# Mutating a nanobody against a bacterial core-binding domain

The target, from a bacterial core-binding (CB) domain-containing protein: MKRFESFLAPLMEEFLTYRESQGYVLKNYKAKLQRFDDYLVENGKDSGLLDSAFFLEMRTNLKMEPVSVNITLSAVRNFFQFLVRRGYYQSNPFEMFHQ

The starting nanobody, numbered sequentially along its chain: QVQLQESGGGLVQAGGSLRLSCAASGSVSNIILMGWYRQAPGKLRELVAAISRSGYTTYADSVKGRFTISRDNAKNTVYLQMNSLKAEDTAVYYCNAKRLNGLEFDSYWGQGTQVTVSS

Predicted complex (target, then binder):
Amino acid sequence: MKRFESFLAPLMEEFLTYRESQGYVLKNYKAKLQRFDDYLVENGKDSGLLDSAFFLEMRTNLKMEPVSVNITLSAVRNFFQFLVRRGYYQSNPFEMFHQ
Amino acid sequence: QVQLQESGGGLVQAGGSLRLSCAASGSVSNIILMGWYRQAPGKLRELVAAISRSGYTTYADSVKGRFTISRDNAKNTVYLQMNSLKAEDTAVYYCNAKRLNGLEFDSYWGQGTQVTVSS
């Protein structure tokens, strides 16, 4: 199974550990986060803003079925909600990001 | 705003070990990620290892099992223990810190420390 390679990789590992502790099955969820991780690496994103505009651009650039894009974005939304809960982020960039 | 001081690089024979250190100073509150990157001549800079404030780690495949990243949050310092060094590990190693500033990850870099592995 491919590892997370982006600058967010340690935080993604922390999030997946948290989800496992809550009884969630990780395999499918890790694959969706892997798509986000790949996007960050492919676009050289290693700092800066991860705001609503960034994620709207990501939505248009993901080359996959619309349902798969939505599922990926849902997983990323949950990841950022976790980051907010842990004090890593002030607010979820997906607050303005419906659908 | 964040200064990173690296140390511990040098010349070492293949199979040997080195320990890199990186101390952060300045506006060190909200440093949430620290790590090590390396750049060999003619190659792109690559992530070697990173560690979160909570101690979660990740490693490049090429170093997993040989390198260990660790941290001392009280000192805002990270370490990279490099064992079983190979010629391919020869590079300038850069410490990196990411500080959260609102919705932005501010990225700070050290000056780099040379690691040279002779065969």
């Amino acid at each position: 199974m491919k590892r997370f390679e982006s600058f967010l990789a340690p935080l993604m590992e922390e999030f997946l550990t948290y989800r496992e502790s809550q009884g969630y099955v990780l395999k499918n969820y890790k694959a969706k986060l892997q798509r986000f991780d790949d996007y960050l690496v492919e676009n050289g994103k290693d700092s800066g803003l991860l705001d609503s505009a960034f994620f709207l651009e990501m939505r248009t650039n993901l080359k996959m079925e619309p349902v798969s894009v939505n599922i990926t974005l849902s997983a990323v939304r949950n990841f950022f909600q976790f980051l907010v809960r842990r004090g890593y982020y002030q607010s979820n960039p997906f607050e303005m990001f419906h659908q | 705003q964040v200064q990173l001081q690296e140390s511990g690089g040098g010349l070492v024979q293949a199979g040997g070990s080195l320990r890199l250190s990186c101390a952060a100073s300045g506006s060190v509150s909200n440093i949430i990620l620290m790590g090590w990157y390396r750049q060999a001549p003619g190659k792109l800079r690559e992530l070697v290892a990173a560690i979160s404030r909570s101690g979660y780690t990740t490693y490049a495949d090429s170093v997993k099992g040989r390198f260990t990243i660790s941290r001392d949050n009280a000192k805002n310092t990270v370490y990279l223990q490099m064992n079983s060094l190979k010629a391919e590990d020869t590079a300038v190693y850069y410490c990196n810190a990411k500080r959260l500033n609102g919705l932005e990850f501010d990225s700070y870099w050290g000056q780099g420390t040379q690691v040279t592995v002779s065969s």

The target site combined a helical stretch, including Pro10, Leu11 and Glu14, with loops carrying Phe7, Gly48 to Asp51, and Tyr88 to Ser91. The nanobody's CDR1 and CDR2 loops met the helix and Tyr88, while CDR3 lay mainly against the loops. All structures and binding effects here were computed, not measured. Each design was compared with the reference, the best design so far, initially the starting nanobody.

## Design 1: phenylalanine in place of Tyr56

Predicted affinity was essentially unchanged, and the reference kept tyrosine. Both rings rested against target Glu13, Glu14 and Thr17, with phenylalanine also reaching Pro10, so the hydroxyl appeared dispensable.

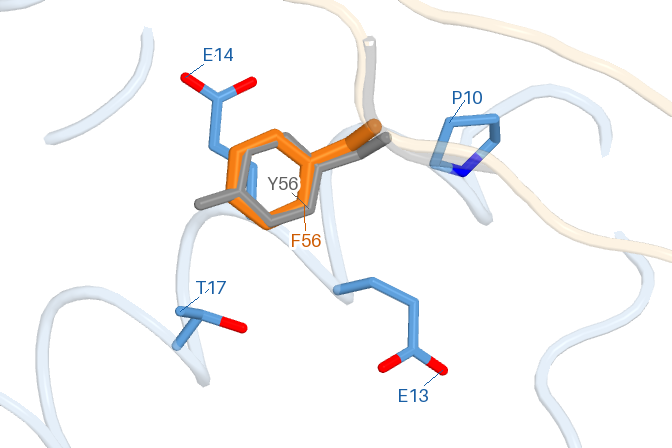
Phenylalanine (orange) in place of Tyr56 (gray), with target Pro10, Glu13, Glu14 and Thr17 (blue). Throughout, dashed lines are the polar contacts of just the one model drawn; the text follows the consensus of the predictions, so the two can differ.

## Design 2: phenylalanine in place of Leu33, methionine in place of Ser54, glutamine in place of Phe105

This design ranked far worse and could not be placed reliably on the target. Binder Leu33 and Phe105 had covered hydrophobic surface around target Phe7, while Ser54 had hydrogen-bonded to target Glu14 and Tyr88. Any of the mutations could have been responsible.

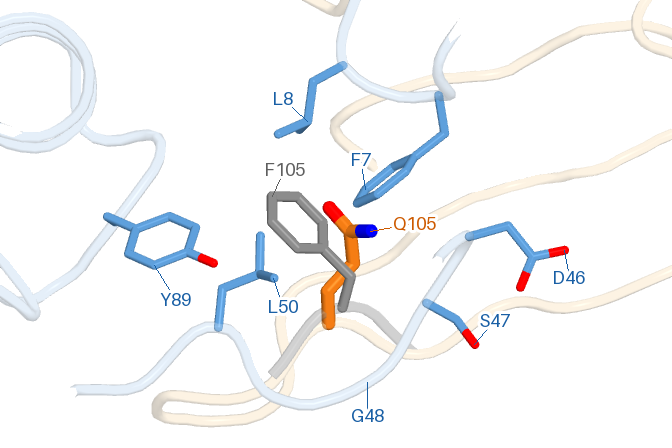
Glutamine in place of Phe105, overlaid on the earlier pose near target Phe7, Leu50 and Tyr89.

## Design 3: leucine in place of Tyr56

Predicted affinity decreased sharply, and no dependable binding mode emerged. Since phenylalanine had been tolerated, the target surface at Glu13, Glu14 and Thr17 probably suited a flat ring better than a branched chain.

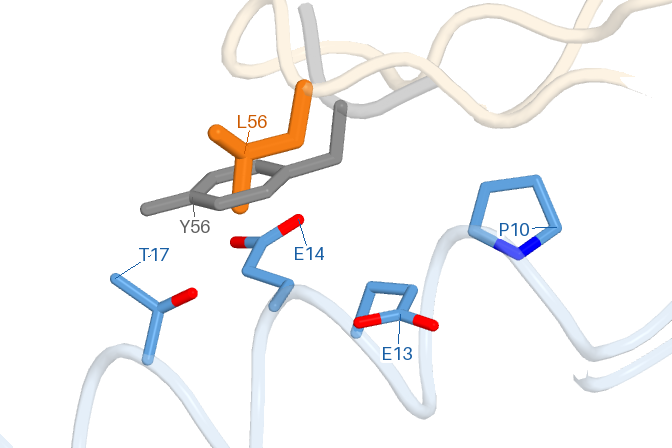
Leucine in place of Tyr56, beside target Glu13, Glu14 and Thr17.

## Design 4: glycine in place of Tyr56, tyrosine in place of Leu100

The pair gave a much poorer predicted binder of uncertain placement. Glycine removed the ring lying on the helix, while tyrosine enlarged a residue that had touched target Tyr88 and Tyr89. Ring loss might have sufficed, but neither mutation was tested alone.

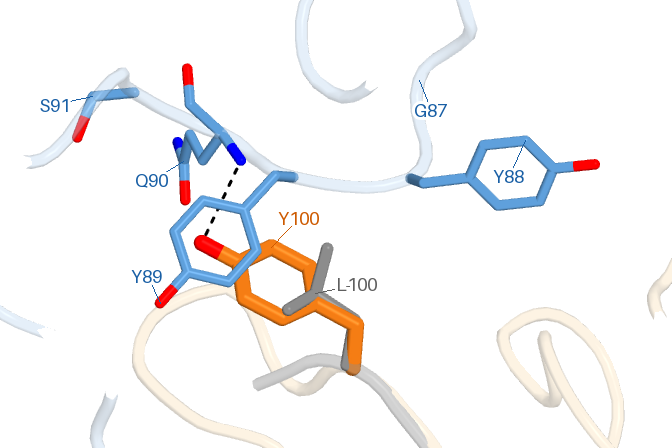
Tyrosine in place of Leu100, near target Tyr88 and Tyr89.

## Design 5: phenylalanine in place of Ser52

This mutation was predicted to diminish binding greatly, leaving no trustworthy complex. Serine had only grazed target Pro10, Leu11 and Glu14, but that gap was probably too narrow for a ring.

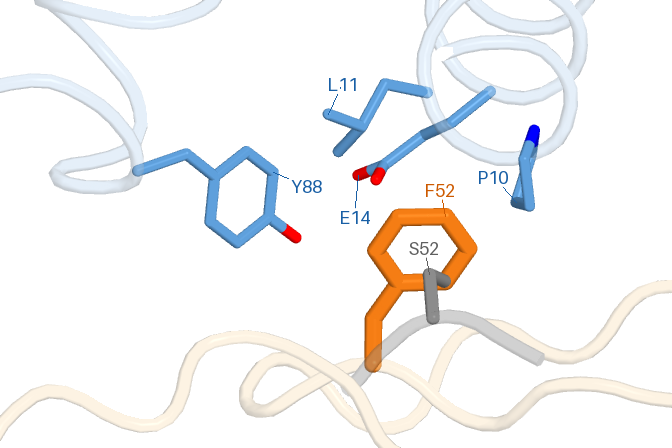
Phenylalanine in place of Ser52, near target Pro10, Leu11 and Glu14.

## Design 6: tryptophan in place of Ile32, isoleucine in place of Leu103

The design ranked far worse, with its orientation unresolved. The original residues had touched target Tyr88 and Tyr89, respectively. Tryptophan's bulk or isoleucine's branching near the backbone may have spoiled the fit.

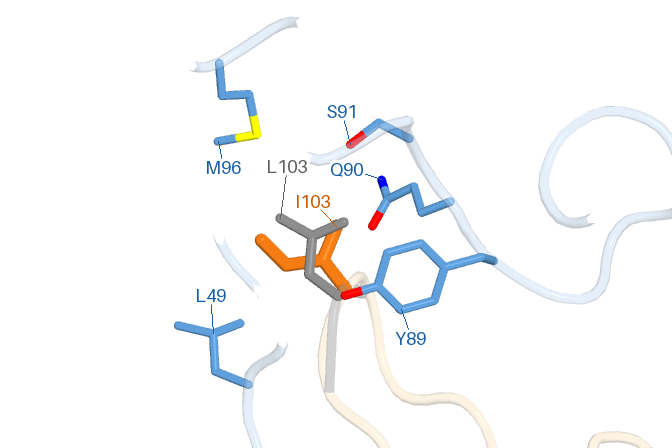
Isoleucine in place of Leu103, near target Tyr89, Gln90 and Ser91.

## Design 7: asparagine in place of Leu103

Predicted affinity increased, making this design the reference. Leucine had simply leaned on target Tyr89. Asparagine kept that contact and added hydrogen bonds: a backbone-mediated link to Tyr89, and others to the Gln90 and Ser91 backbones and the Ser91 side chain. Its amide, both donor and acceptor, apparently suited this polar loop edge.

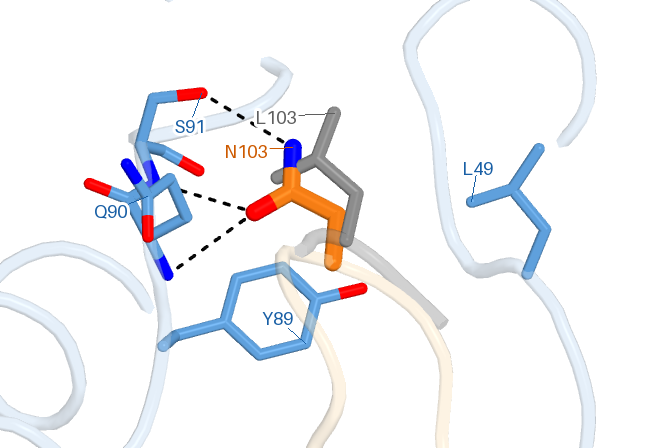
Asparagine in place of Leu103, beside target Tyr89, Gln90 and Ser91.

## Design 8: isoleucine in place of Leu33, phenylalanine in place of Tyr56

This was a better predicted binder, and both mutations were carried forward. Binder residue 33 traded target Pro10 for Leu8 while keeping Phe7 and Leu11, and the ring at 56 stayed on the helix. Binder Thr58 also gained a hydrogen bond to the target Phe4 backbone. Phenylalanine's earlier neutrality pointed toward isoleucine, although that mutation was not isolated.

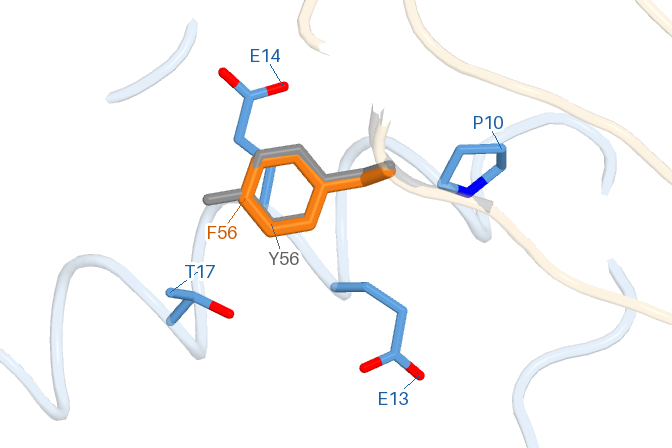
Phenylalanine in place of Tyr56, beside target Glu13, Glu14 and Thr17.

## Design 9: glycine in place of Asn30, serine in place of Leu100, arginine in place of Asn101

Together these mutations were predicted to boost binding, and all entered the reference. Serine exchanged leucine's packing against target Tyr88 and Tyr89 for a hydrogen bond to the Tyr88 backbone. Binder Asn103 gained a backbone pairing with target Leu50, although the bond to Phe4 disappeared. Binder positions 30 and 101 made no persistent contact before or after, but could have influenced loop shape.

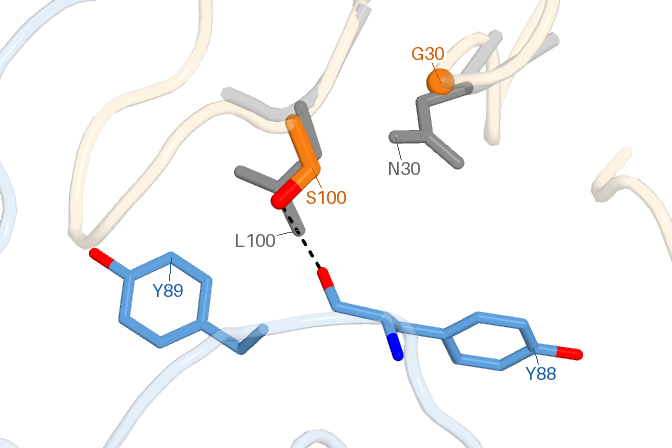
Serine in place of Leu100 and glycine in place of Asn30, with target Tyr88 and Tyr89.

## Design 10: isoleucine in place of Phe105

Predicted affinity decreased. Isoleucine preserved the backbone hydrogen bond with target Gly48 and contact with Phe7 and Tyr89, but no longer reached Leu8 or Leu50. It probably underfilled this hydrophobic pocket.

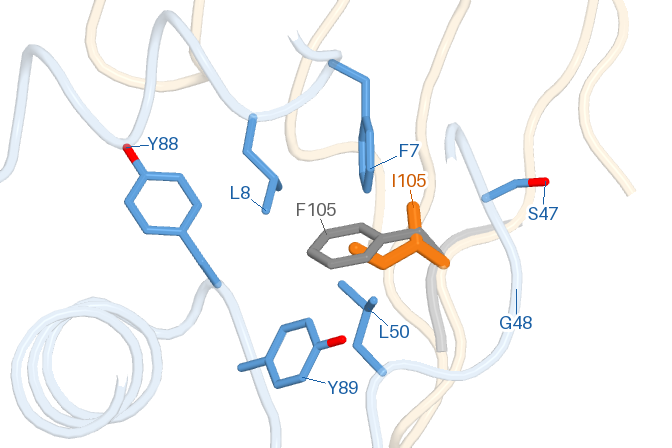
Isoleucine in place of Phe105, among target Phe7, Leu8, Leu50 and Tyr89.

## Design 11: valine in place of Ile32

The design ranked better and became the reference. Valine, one carbon smaller, touched target Tyr88 just as isoleucine had, so the contacts did not explain the gain.

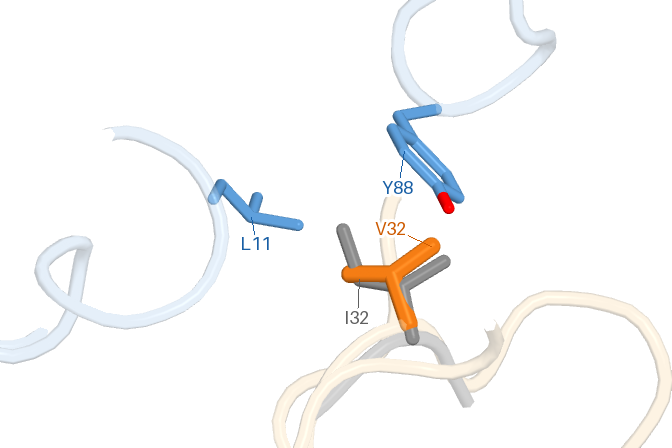
Valine in place of Ile32, near target Leu11 and Tyr88.

## Design 12: isoleucine in place of Ser100, glutamine in place of Gly102

A large decrease in predicted affinity followed. Isoleucine restored packing against target Tyr88 and Tyr89 but gave up serine's hydrogen bond, while glutamine lost glycine's backbone bond to target Gln90. The loop may have depended on those bonds or on glycine's flexibility.

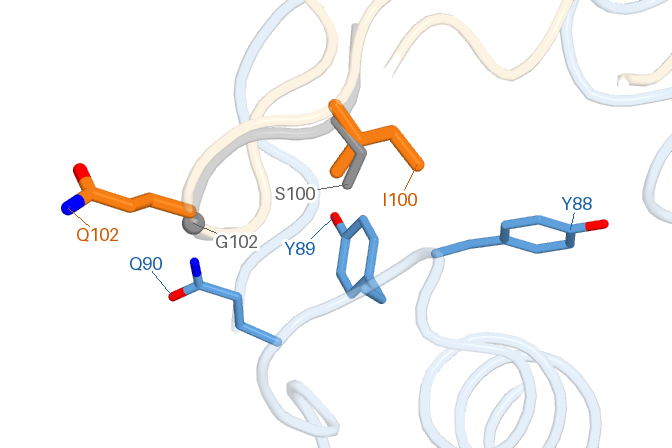
Isoleucine in place of Ser100 and glutamine in place of Gly102, with target Tyr88, Tyr89 and Gln90.

## Design 13: tyrosine in place of Ser52, tyrosine in place of Asn103, isoleucine in place of Phe105

This was a far poorer predicted binder, without a credible bound arrangement. In the reference, binder Ser52 hydrogen-bonded to target Glu14, Asn103 to target Ser91, and Phe105 filled the pocket. Each mutation threatened one of these interactions, and their effects could not be separated.

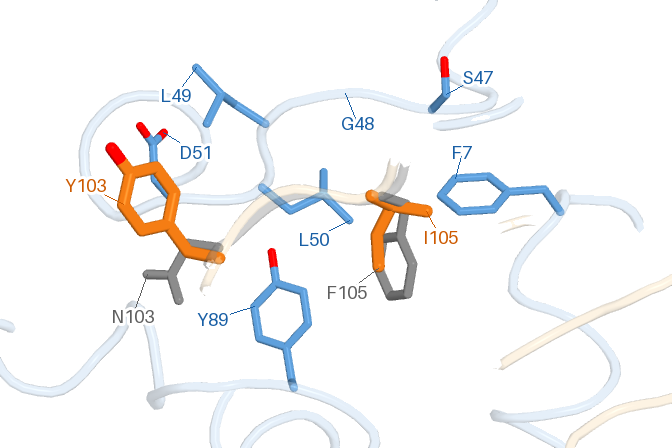
Tyrosine in place of Asn103 and isoleucine in place of Phe105, overlaid on the earlier pose near target Phe7, Leu50 and Tyr89.

## Design 14: glutamate in place of Phe105

Glutamate was predicted to diminish binding severely, and the nanobody's placement became uncertain. Burying a charge among target Phe7, Leu8, Leu50 and Tyr89 would probably cost hydration as well as the ring's packing.

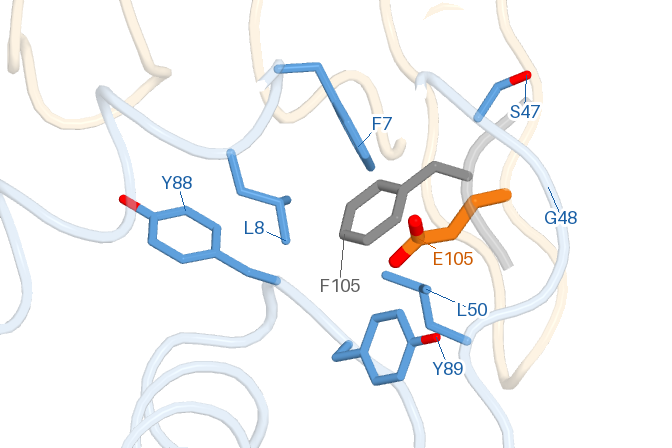
Glutamate in place of Phe105, overlaid on the earlier pose among target Phe7, Leu8, Leu50 and Tyr89.

## Design 15: glycine in place of Asn103

This design ranked worse. Glycine kept a backbone hydrogen bond to target Tyr89 but lost the bonds to Leu50 and Ser91 and the packing against Asp51 and Tyr89. Asparagine's side chain may therefore also have steadied the binder backbone.

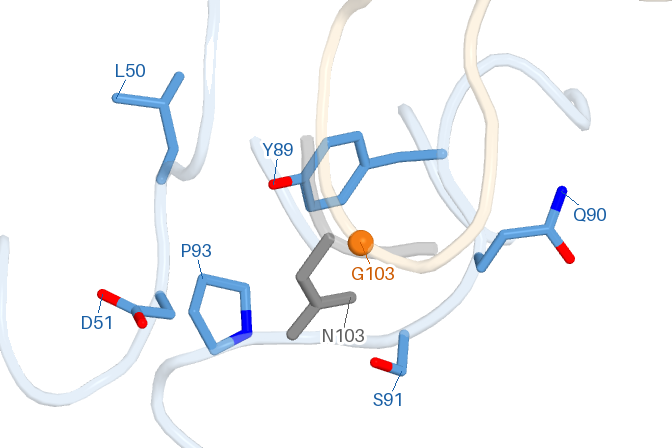
Glycine in place of Asn103, near target Leu50, Asp51, Tyr89 and Ser91.

## Design 16: phenylalanine in place of Arg53

Predicted affinity stayed about level, and arginine was retained. It had hydrogen-bonded to the target Gly87 backbone and rested on Tyr88, whereas phenylalanine made no lasting contact. Those interactions apparently contributed little overall.

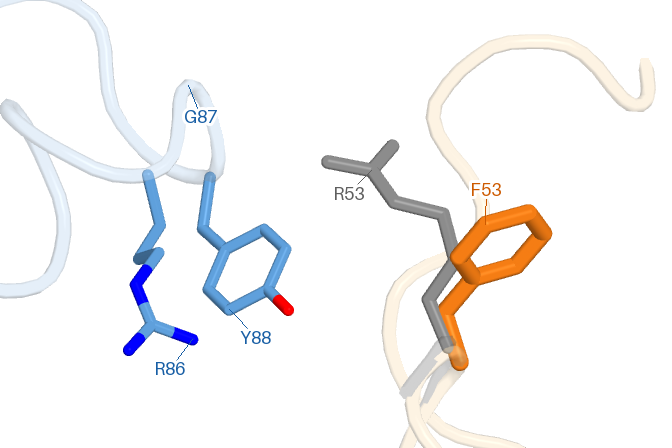
Phenylalanine in place of Arg53, near target Arg86, Gly87 and Tyr88.

## Design 17: isoleucine in place of Val32, methionine in place of Arg53, tyrosine in place of Phe56

The combination was a poorer predicted binder. Binder positions 32 and 56 kept their partners, methionine lost arginine's contacts, and hydrogen bonds from binder Ser52 and Gly102 disappeared. Undoing the favorable valine mutation plausibly contributed, though the others may also have mattered.

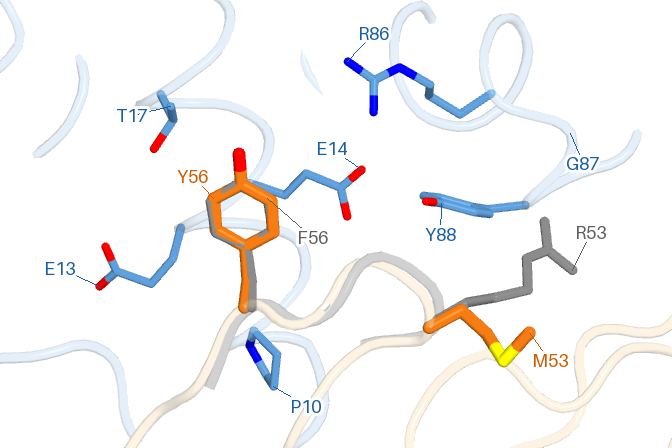
Tyrosine in place of Phe56 and methionine in place of Arg53, with target Glu14, Thr17, Gly87 and Tyr88.

## The final design

Design 11 was the best overall: QVQLQESGGGLVQAGGSLRLSCAASGSVSGIVIMGWYRQAPGKLRELVAAISRSGFTTYADSVKGRFTISRDNAKNTVYLQMNSLKAEDTAVYYCNAKRSRGNEFDSYWGQGTQVTVSS

It carried Gly30, Val32, Ile33, Phe56, Ser100, Arg101 and Asn103, ranked far better than the starting nanobody, and had a confidently modeled interface.

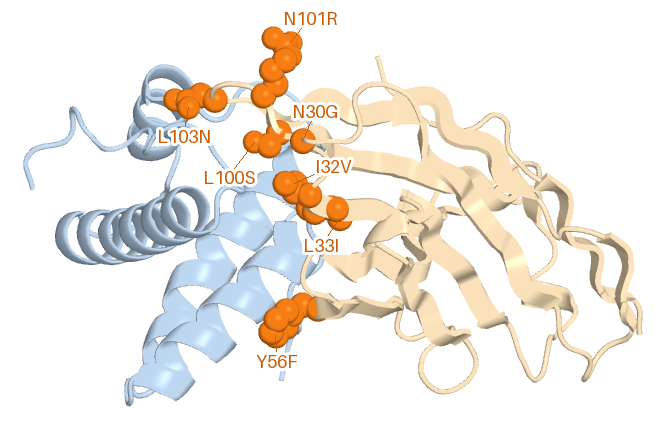
The final complex, with the target pale blue, the binder pale orange and the mutated side chains as orange spheres.

## What the predictions favored

The predictions favored aromatic anchors on the binder: phenylalanine at 105, in the pocket lined by target Phe7, Leu8, Leu50 and Tyr89, and phenylalanine or tyrosine at 56, against the helix. Modest hydrophobic side chains suited CDR1, with valine preferred over isoleucine at 32.

Along the target's Tyr88 to Ser91 loop, they favored hydrogen bonding, most clearly from binder Asn103, with Ser100 and Gly102 supported only by combined mutations. Binder serines at 52 and 54 bonded to target Glu14, while position 53 tolerated losing its contacts.

The changes to avoid in the binder were a bulky ring at 52, loss of the ring at 56, a smaller or charged residue at 105, and removal of the amide at 103.